# Reading an antibody interface with a Clostridioides difficile 3H domain-containing protein

The starting design was an antibody Fv set against a 3H domain-containing protein from Clostridioides difficile. Its heavy chain (HC) and light chain (LC) are each numbered sequentially. All structures and outcomes here were computed, and none was checked by experiment.

Target: MRARGFEIIATPQGYIIYNQPYFTKQIKCKNHKDSKEIYDELKIIVDLGGIIKDVIVNHPTYGQITAELNIYSKMDIDNFMKKVETNEFKQLSVLTECSHIHTIEAIKEETIEAIVKELKDNGILS

Starting design: VH: QVQLKESGPGLVAPSQSLSITCTVSGFSLTSYGVNWVRQPPGKGLEWLGMILPLGFTGYNSALKSRLSISKDNSKSQVFLKMNSLHTDDTARYYCAREDDTPFDYWGQGTTLTVSS VL: DIQMTQSPASLSASVGETVTITCRASGNIDGKVAWYQQKQGKSPQLLVYYASNLADGVPSRFSGSGSGTQYSLKINSLQPEDFGSYYCQHDYTAPFTFGGGTKLEIK

Structure prediction before any mutation:
């Protein structure tokens, strides 16, 4: 698990933010029955303070495919779900028929641990 | 009317990076996938990779470490980026539309020459 | 990865003849074969998909057939505009590899 974070430094003109290491983990998730289960998974991660960087799928037709997500907030989830729901047919099967991997990031290691625990308690991890 | 058109730099030195743009019209990148294919002079066709409507990408495993495909749905553009070019990357590069059928529309292709 | 072995690599025939080009997959591809025509200096154009369905606007003298690992493209009553290169491709599972091509020349 890699550490990432940021540091805020006060100056006479205001605040400056540096890039700092976040904690990073790849989690394997079960396939979903429908779009609601997709939403619930993303919401658990974001509500606990996680960032969802991507999704990786080994699809029977498309092979190993990856989508960069960069989901930080509920608004990002809502925007992603609009894309999923307006793509009427073939792309939904990627998330409903296949297990998948997310790369998640968080400022604190305990955030990652809480996310993994909550996903496991909800039967989402495979 | 469905159209795809590739544009790129034409000539690039070895070890440099390539960026080719596929501009599409007559269809939406939110409804159709786009695939990249190349053809070295006098040789056959080689599948490079794809980008799907939701933004999923997949790549030819032999080239995966050097390739990146992205798109801008609002500009109707798909981008192929390739790093660490070799002279063997000299080819005509095509983008082609995909749906549930194989590649039904192709661009005219753009030639890349990799030479010192 | 599934490889497509296409034969022959080149073929000469007269106008009016019937020719057959074959493609063998290294594993079962369940009819997920496309055939393309590429005329000199032009982009490939789809002829046949899912082994036997003609793409829109393709003359009925073209036909595809096959199953499992063995597939063919047949051109009946060859016309002058049919010369060029022909490629098979599978779309069963990525990577979507092409055959090596067949160059069809008119005698």
């Amino acid at each position: 698990m890699r550490a990432r974070g940021f540091e805020i430094i006060a100056t006479p003109q205001g605040y400056i933010i540096y890039n700092q290491p976040y904690f990073t983990k790849q989690i394997k998730c079960k396939n979903h029955k429908d779009s609601k289960e997709i939403y619930d998974e993303l919401k658990i991660i974001v509500d606990l303070g996680g960032i969802i960087k991507d999704v990786i799928v080994n699809h029977p037709t498309y092979g190993q495919i990856t989508a960069e997500l960069n989901i930080y907030s509920k608004m990002d989830i809502d925007n992603f779900m609009k894309k999923v729901e307006t793509n009427e047919f073939k792309q939904l099967s990627v998330l409903t028929e296949c297990s998948h991997i997310h790369t998640i990031e968080a400022i604190k290691e305990e955030t990652i641990e809480a996310i993994v625990k909550e996903l496991k308690d909800n039967g989402i991890l495979s | 009317q469905v159209q795809l058109k590739e544009s790129g730099p034409g000539l690039v030195a070895p070890s440099q990076s390539l960026s080719i743009t596929c501009t599409v019209s007559g269809f939406s990148l939110t409804s159709y996938g786009v695939n990249w294919v190349r053809q070295p002079p006098g040789k056959g066709l080689e599948w490079l990779g794809m980008i799907l409507p939701l933004g999923f990408t997949g790549y030819n495993s032999a080239l995966k470490s050097r390739l990146s495909i992205s798109k801008d749905n609002s500009k109707s553009q798909v981008f192929l980026k390739m790093n660490s070019l070799h002279t063997d990357d000299t080819a005509r590069y095509y983008c082609a539309r995909e749906d549930d059928t194989p590649f039904d529309y192709w661009g005219q292709g753009t030639t890349l020459t990799v030479s010192s | 990865d599934i490889q497509m072995t296409q034969s022959p690599a080149s073929l000469s025939a007269s106008v009016g003849e019937t020719v057959t080009i074959t493609c063998r997959a290294s594993g079962n591809i369940d009819g997920k074969v496309a055939w393309y025509q590429q005329k000199q200096g032009k982009s490939p154009q789809l002829l046949v998909y899912y082994a036997s369905n003609l793409a829109d606007g393709v003359p009925s003298r073209f036909s595809g057939s096959g199953s499992g690992t063995q597939y063919s493209l047949k051109i009946n009553s060859l016309q002058p505009e049919d010369f060029g290169s022909y490629y098979c491709q599978h779309d069963y599972t990525a990577p979507f590899t092409f055959g090596g091509g067949t160059k069809l020349e008119i005698k």

In CDR-H2, HC Phe56 lay against target Val55, Ile65, Thr66, Ala67 and Val94, while HC Thr57 formed a backbone hydrogen bond with target Thr66. HC Met50 and Leu52 joined LC Ala94 and Phe96 around target Tyr62, and HC Asp99 made a salt bridge with target Lys90.

## The CDR-H2 loop

Round 1, HC L54V+T57V, was computed to be strongly unfavorable. HC Leu54 had rested on target Lys83, Val84, Asn87 and Gln91, and HC Thr57 had bonded to the target backbone. Valine is shorter than leucine and lacks threonine's hydroxyl, so either mutation could have mattered, but the variant could not be placed reliably.

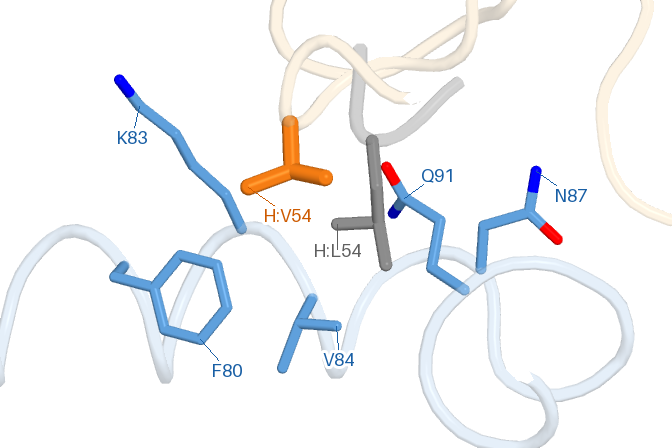
HC L54V near target Lys83, Val84 and Asn87, with the old side chain gray, the new one orange and target residues blue. Each close-up shows one of several predicted models, with close polar atoms joined by dashes; some don't hold up in repeat predictions, and the text doesn't count them.

Round 2 made HC G55N, a predicted gain that became the baseline. Like glycine, the asparagine only grazed target Thr66 and Ala67. Elsewhere, HC Leu52 gained contact with target Ile65, and HC Glu98 with target Tyr62, suggesting an indirect effect on how the loops settled.

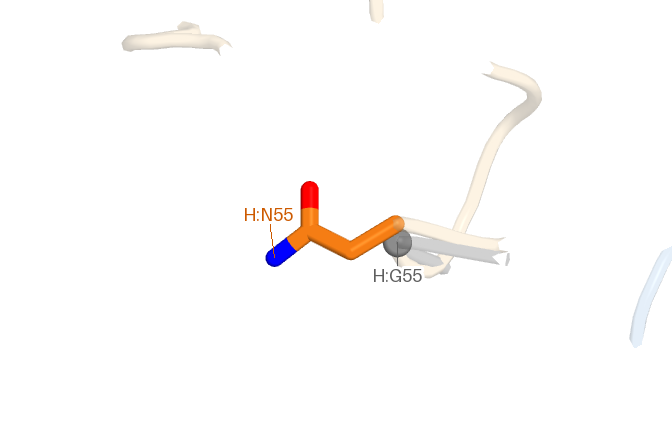
HC G55N, with no target residue close enough to draw.

In round 3, HC P53L+N55G was predicted to diminish binding sharply. HC Pro53 had touched target Gln91, and no dependable pose emerged without it. Since Gly55 merely restored the starting residue, suspicion fell on losing proline, whose ring may have held the loop in shape.

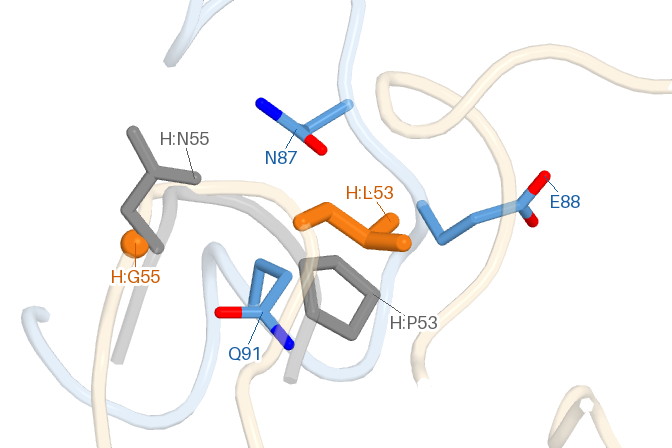
HC P53L+N55G with target Asn87, Glu88 and Gln91.

With HC M50Q+F56L in round 4, the modelled interaction got much weaker. HC Met50 had leaned on target Tyr62, and HC Phe56 had covered the strand surface around target Ile65. The new arrangement was uncertain, but added polarity and a lost ring could each have disrupted nonpolar packing.

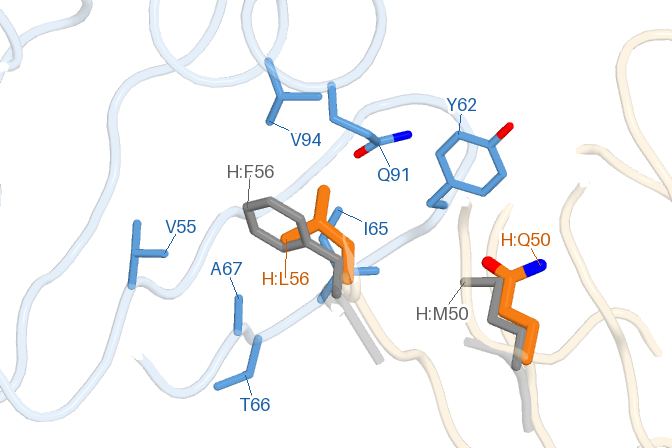
HC M50Q+F56L overlaid on the baseline pose, with target Val55, Tyr62, Ile65 and Ala67.

## HC position 52 and CDR-H1

Round 5, HC L52F+P102V, was predicted to boost binding, and both mutations were carried forward. HC Phe52 kept leucine's partners, target Tyr62 and Ile65, while HC position 102 had no lasting contact before or after. HC Pro53 and Leu54 left target Gln91 and gained target Phe89 and Val84 respectively, and HC Thr101 reached target Tyr62. This more hydrophobic packing may explain the gain, though neither mutation was tested alone.

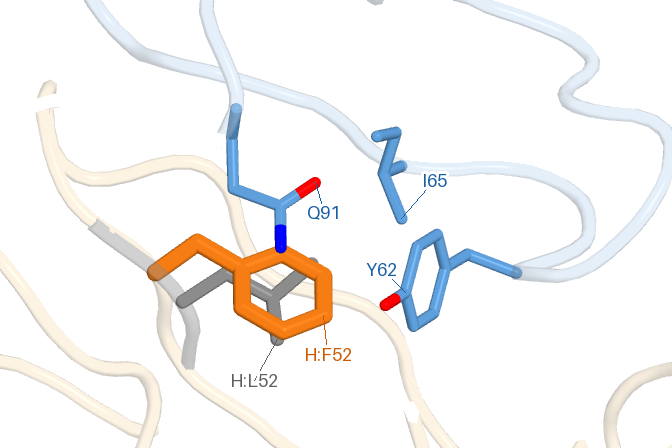
HC L52F with target Tyr62, Ile65 and Gln91.

HC S31D+F52H brought a large predicted loss in round 6. HC Ser31 had hydrogen-bonded to target Glu88, which aspartate might repel, while histidine brought polarity to the position facing target Tyr62 and Ile65. No trustworthy pose was available to distinguish these explanations.

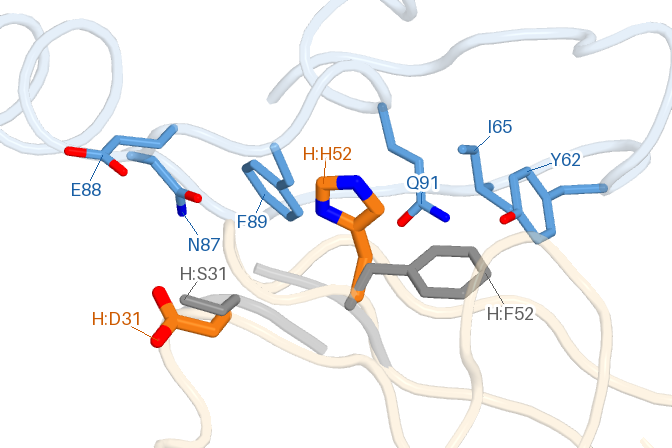
HC S31D+F52H with target Tyr62, Ile65 and Glu88.

Round 7, HC S31D+F52L, left predicted binding about the same and was not adopted. HC Asp31 lost the bond to target Glu88 and only brushed target Gln91. HC Leu52 retained target Tyr62 and Ile65, although HC Pro53 lost target Phe89. This variant differed from the previous one only at HC position 52, pointing to histidine as the earlier problem, probably through its polarity.

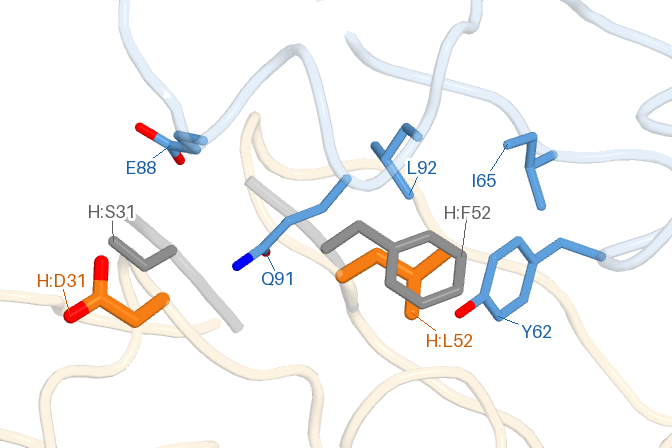
HC S31D+F52L with target Tyr62, Ile65, Glu88 and Gln91.

## The CDR3 loops

Round 8 combined HC D99Y + LC Y92F, which was computed to be neutral, so the baseline stood. HC Tyr99 gave up the salt bridge to target Lys90 without finding a stable partner. LC position 92 still skimmed target Pro60 and Thr61, and HC Phe52 picked up target Gln91. The salt bridge therefore seemed dispensable, unless its loss was offset.

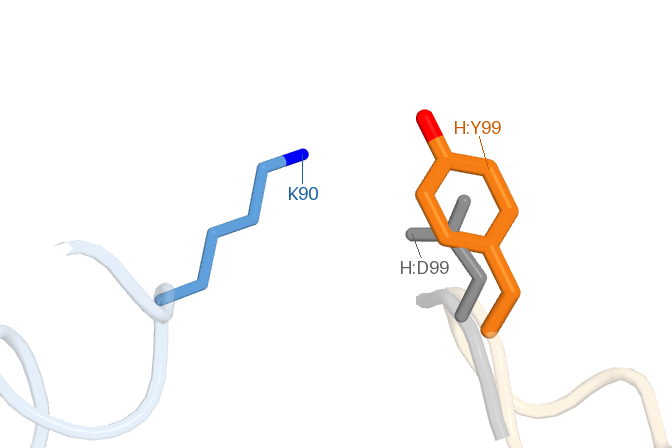
HC D99Y with target Lys90.

The modelled interaction got weaker in round 9, with HC E98W+T101R. HC Trp98 still lay against target Tyr62 but lacked glutamate's hydrogen bond to it. HC Arg101 traded threonine's contact with that tyrosine for packing and a hydrogen bond at target Thr61, and HC Leu54 lost target Val84. The new bond apparently did not repay these losses.

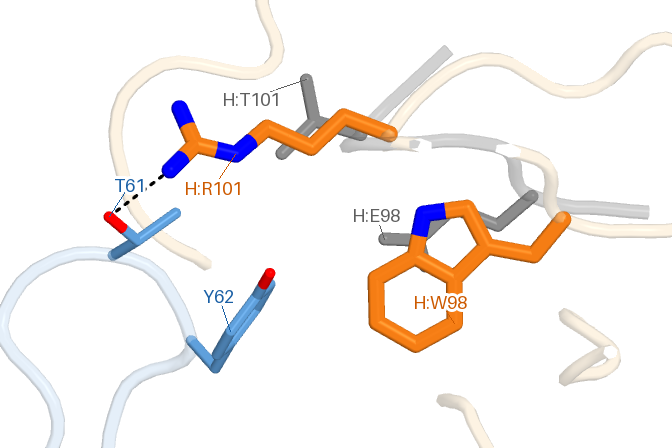
HC E98W+T101R with target Thr61 and Tyr62.

## CDR-H2 against the target's strands and helix

Round 10, HC L54Q+F56E, was computed to be highly unfavorable. HC Leu54 had contacted target Lys83 and Val84 on the helix, and HC Phe56 a largely nonpolar patch. The variant had no convincing placement, plausibly because burying polar or charged groups there would cost their hydration.

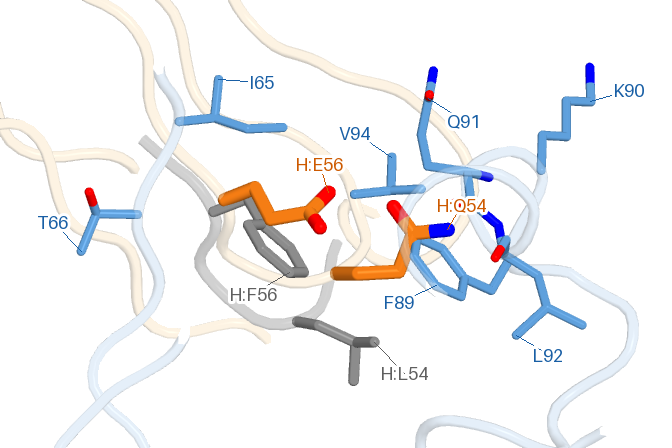
HC L54Q+F56E overlaid on the baseline pose, with target Ile65, Thr66, Phe89 and Val94.

HC L54F+F56L, in round 11, gave a steep predicted loss. The swap exchanged the side chains facing the target's helix and strands, leaving their contacts unresolved. Because composition was unchanged, shape and placement appeared to matter beyond hydrophobicity alone.

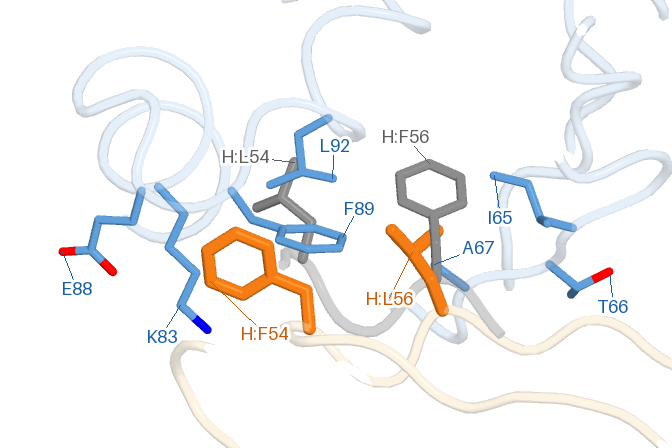
HC L54F+F56L with target Ile65, Ala67, Lys83 and Phe89.

In round 12, HC Y32F+F56V was predicted to diminish binding greatly. HC Val56 kept target Ile65 and Ala67 and reached Leu92, but lost target Val55, Thr66 and Val94. Neither residue at HC position 32 engaged the target consistently, making the smaller side chain at 56 the likelier cause.

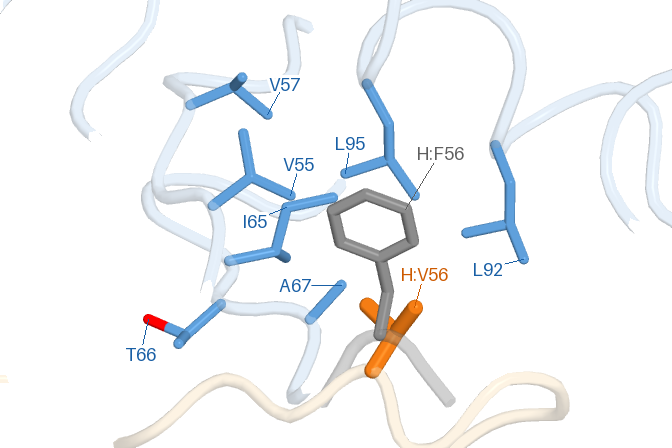
HC F56V with target Val55, Ile65, Ala67 and Leu92.

Round 13 introduced HC G58Y alone, and the modelled interaction became far weaker. Glycine had only lightly met target Gln64 and Ile65, and the tyrosine variant could not be positioned with confidence. A bulky ring may have crowded the neighboring backbone pairing, a reminder that few contacts need not mean spare room.

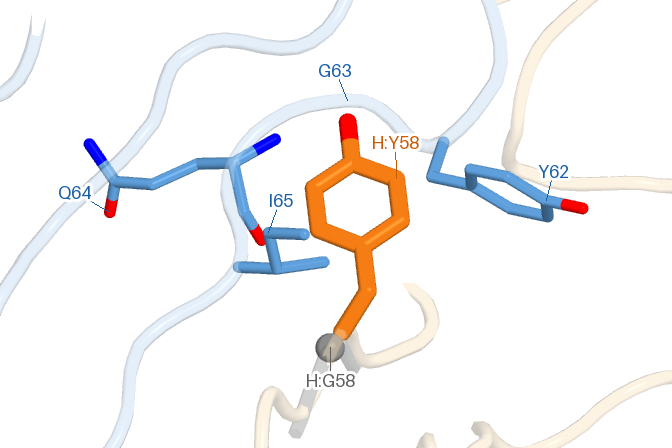
HC G58Y overlaid on the baseline pose, with target Tyr62, Gly63, Gln64 and Ile65.

## CDR-H1 and CDR-H2 beside the target's loops

Round 14, HC S31A+F52L, was computed to be favorable and became the baseline. HC Ala31 gave up serine's hydrogen bond, only grazing target Glu88 and Phe89. HC Leu52 added target Phe89 and Leu92 to Tyr62 and Ile65. LC Thr93 gained packing against target Thr61, while HC Leu54 lost target Val84. Comparison with round 7 isolated alanine as preferable to aspartate at HC position 31, perhaps because a small, uncharged group let the target loop settle closer.

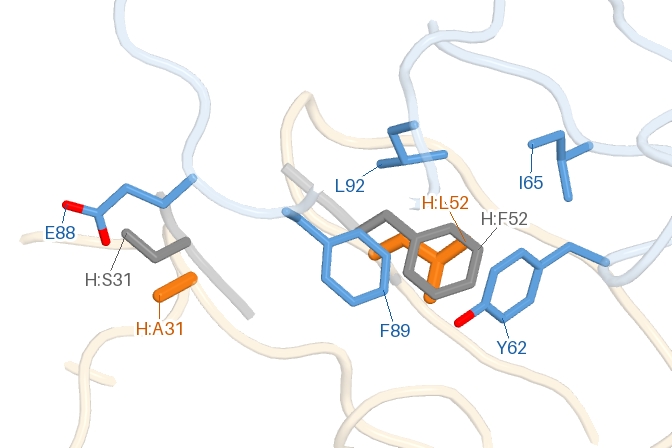
HC S31A+F52L with target Tyr62, Ile65, Glu88, Phe89 and Leu92.

HC L54V+F56Y produced a large predicted loss in round 15. HC Leu54 had touched target Lys83 and Asn87, and the patch under HC Phe56 by then included target Val57 and Leu92. With no reliable pose, a buried hydroxyl and valine's shorter reach both remained possible causes.

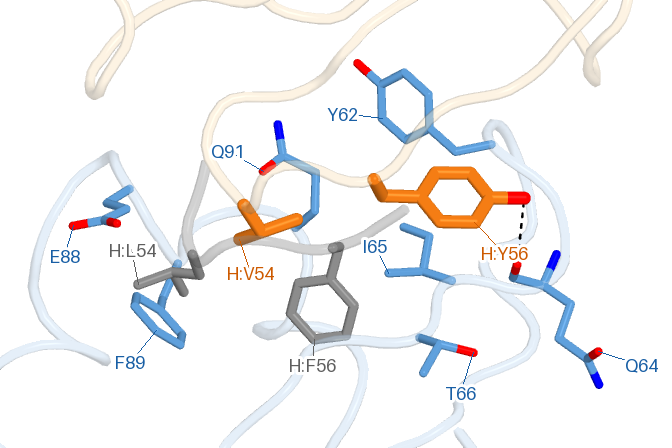
HC L54V+F56Y with target Tyr62, Ile65, Thr66 and Phe89.

Round 16, HC M50E+L52I, made no appreciable predicted difference, and the baseline stayed. HC Glu50 still rested on target Tyr62, and HC Ile52 kept all of leucine's partners except target Ile65. HC Leu54 gained target Val84 and Leu92, while HC Thr101 lost target Tyr62, so the changes may have cancelled.

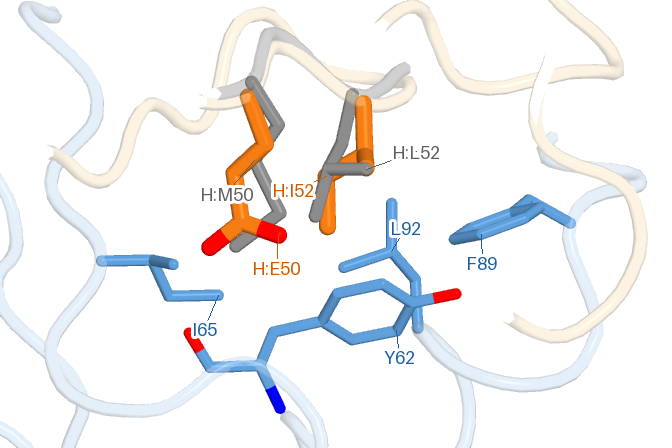
HC M50E+L52I with target Tyr62, Ile65, Phe89 and Leu92.

## The whole interface

The best design came from round 14. It differed from the start by HC S31A+G55N+P102V, with position 52 back at leucine, and its modelled interaction was far stronger.

Final design: VH: QVQLKESGPGLVAPSQSLSITCTVSGFSLTAYGVNWVRQPPGKGLEWLGMILPLNFTGYNSALKSRLSISKDNSKSQVFLKMNSLHTDDTARYYCAREDDTVFDYWGQGTTLTVSS VL: DIQMTQSPASLSASVGETVTITCRASGNIDGKVAWYQQKQGKSPQLLVYYASNLADGVPSRFSGSGSGTQYSLKINSLQPEDFGSYYCQHDYTAPFTFGGGTKLEIK

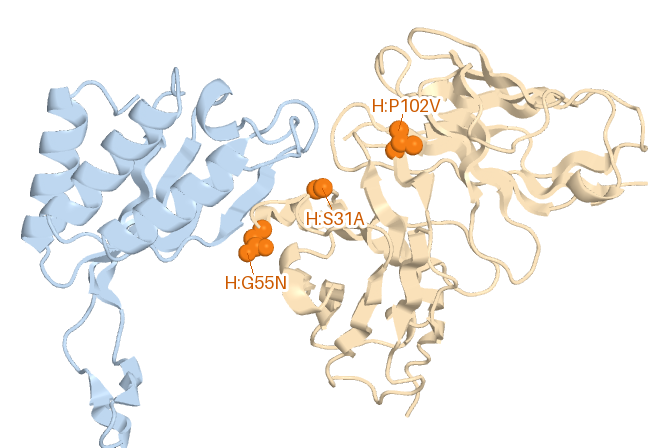
The final complex, with the target pale blue, the binder pale orange and HC S31A+G55N+P102V as orange spheres.

The predictions favored a hydrophobic CDR-H2 of precise shape: HC Phe56 over the target strands, Leu54 toward the helix, Pro53 in the loop, and leucine, isoleucine or phenylalanine at 52. HC Thr57 paired with the target backbone, beside a glycine at 58. At the margins, alanine suited HC position 31 and asparagine suited 55.

They also favored enclosing target Tyr62 with HC Met50, Leu52 and Thr101 and LC Ala94 and Phe96, plus a hydrogen bond from HC Glu98. The salt bridge to target Lys90 appeared optional. The predictions argued against histidine at HC 52, bulk at HC 58, and enlarging HC 98 and 101 together. Every variant that replaced HC Pro53, Leu54 or Phe56 suffered a large predicted loss, although each carried a second mutation.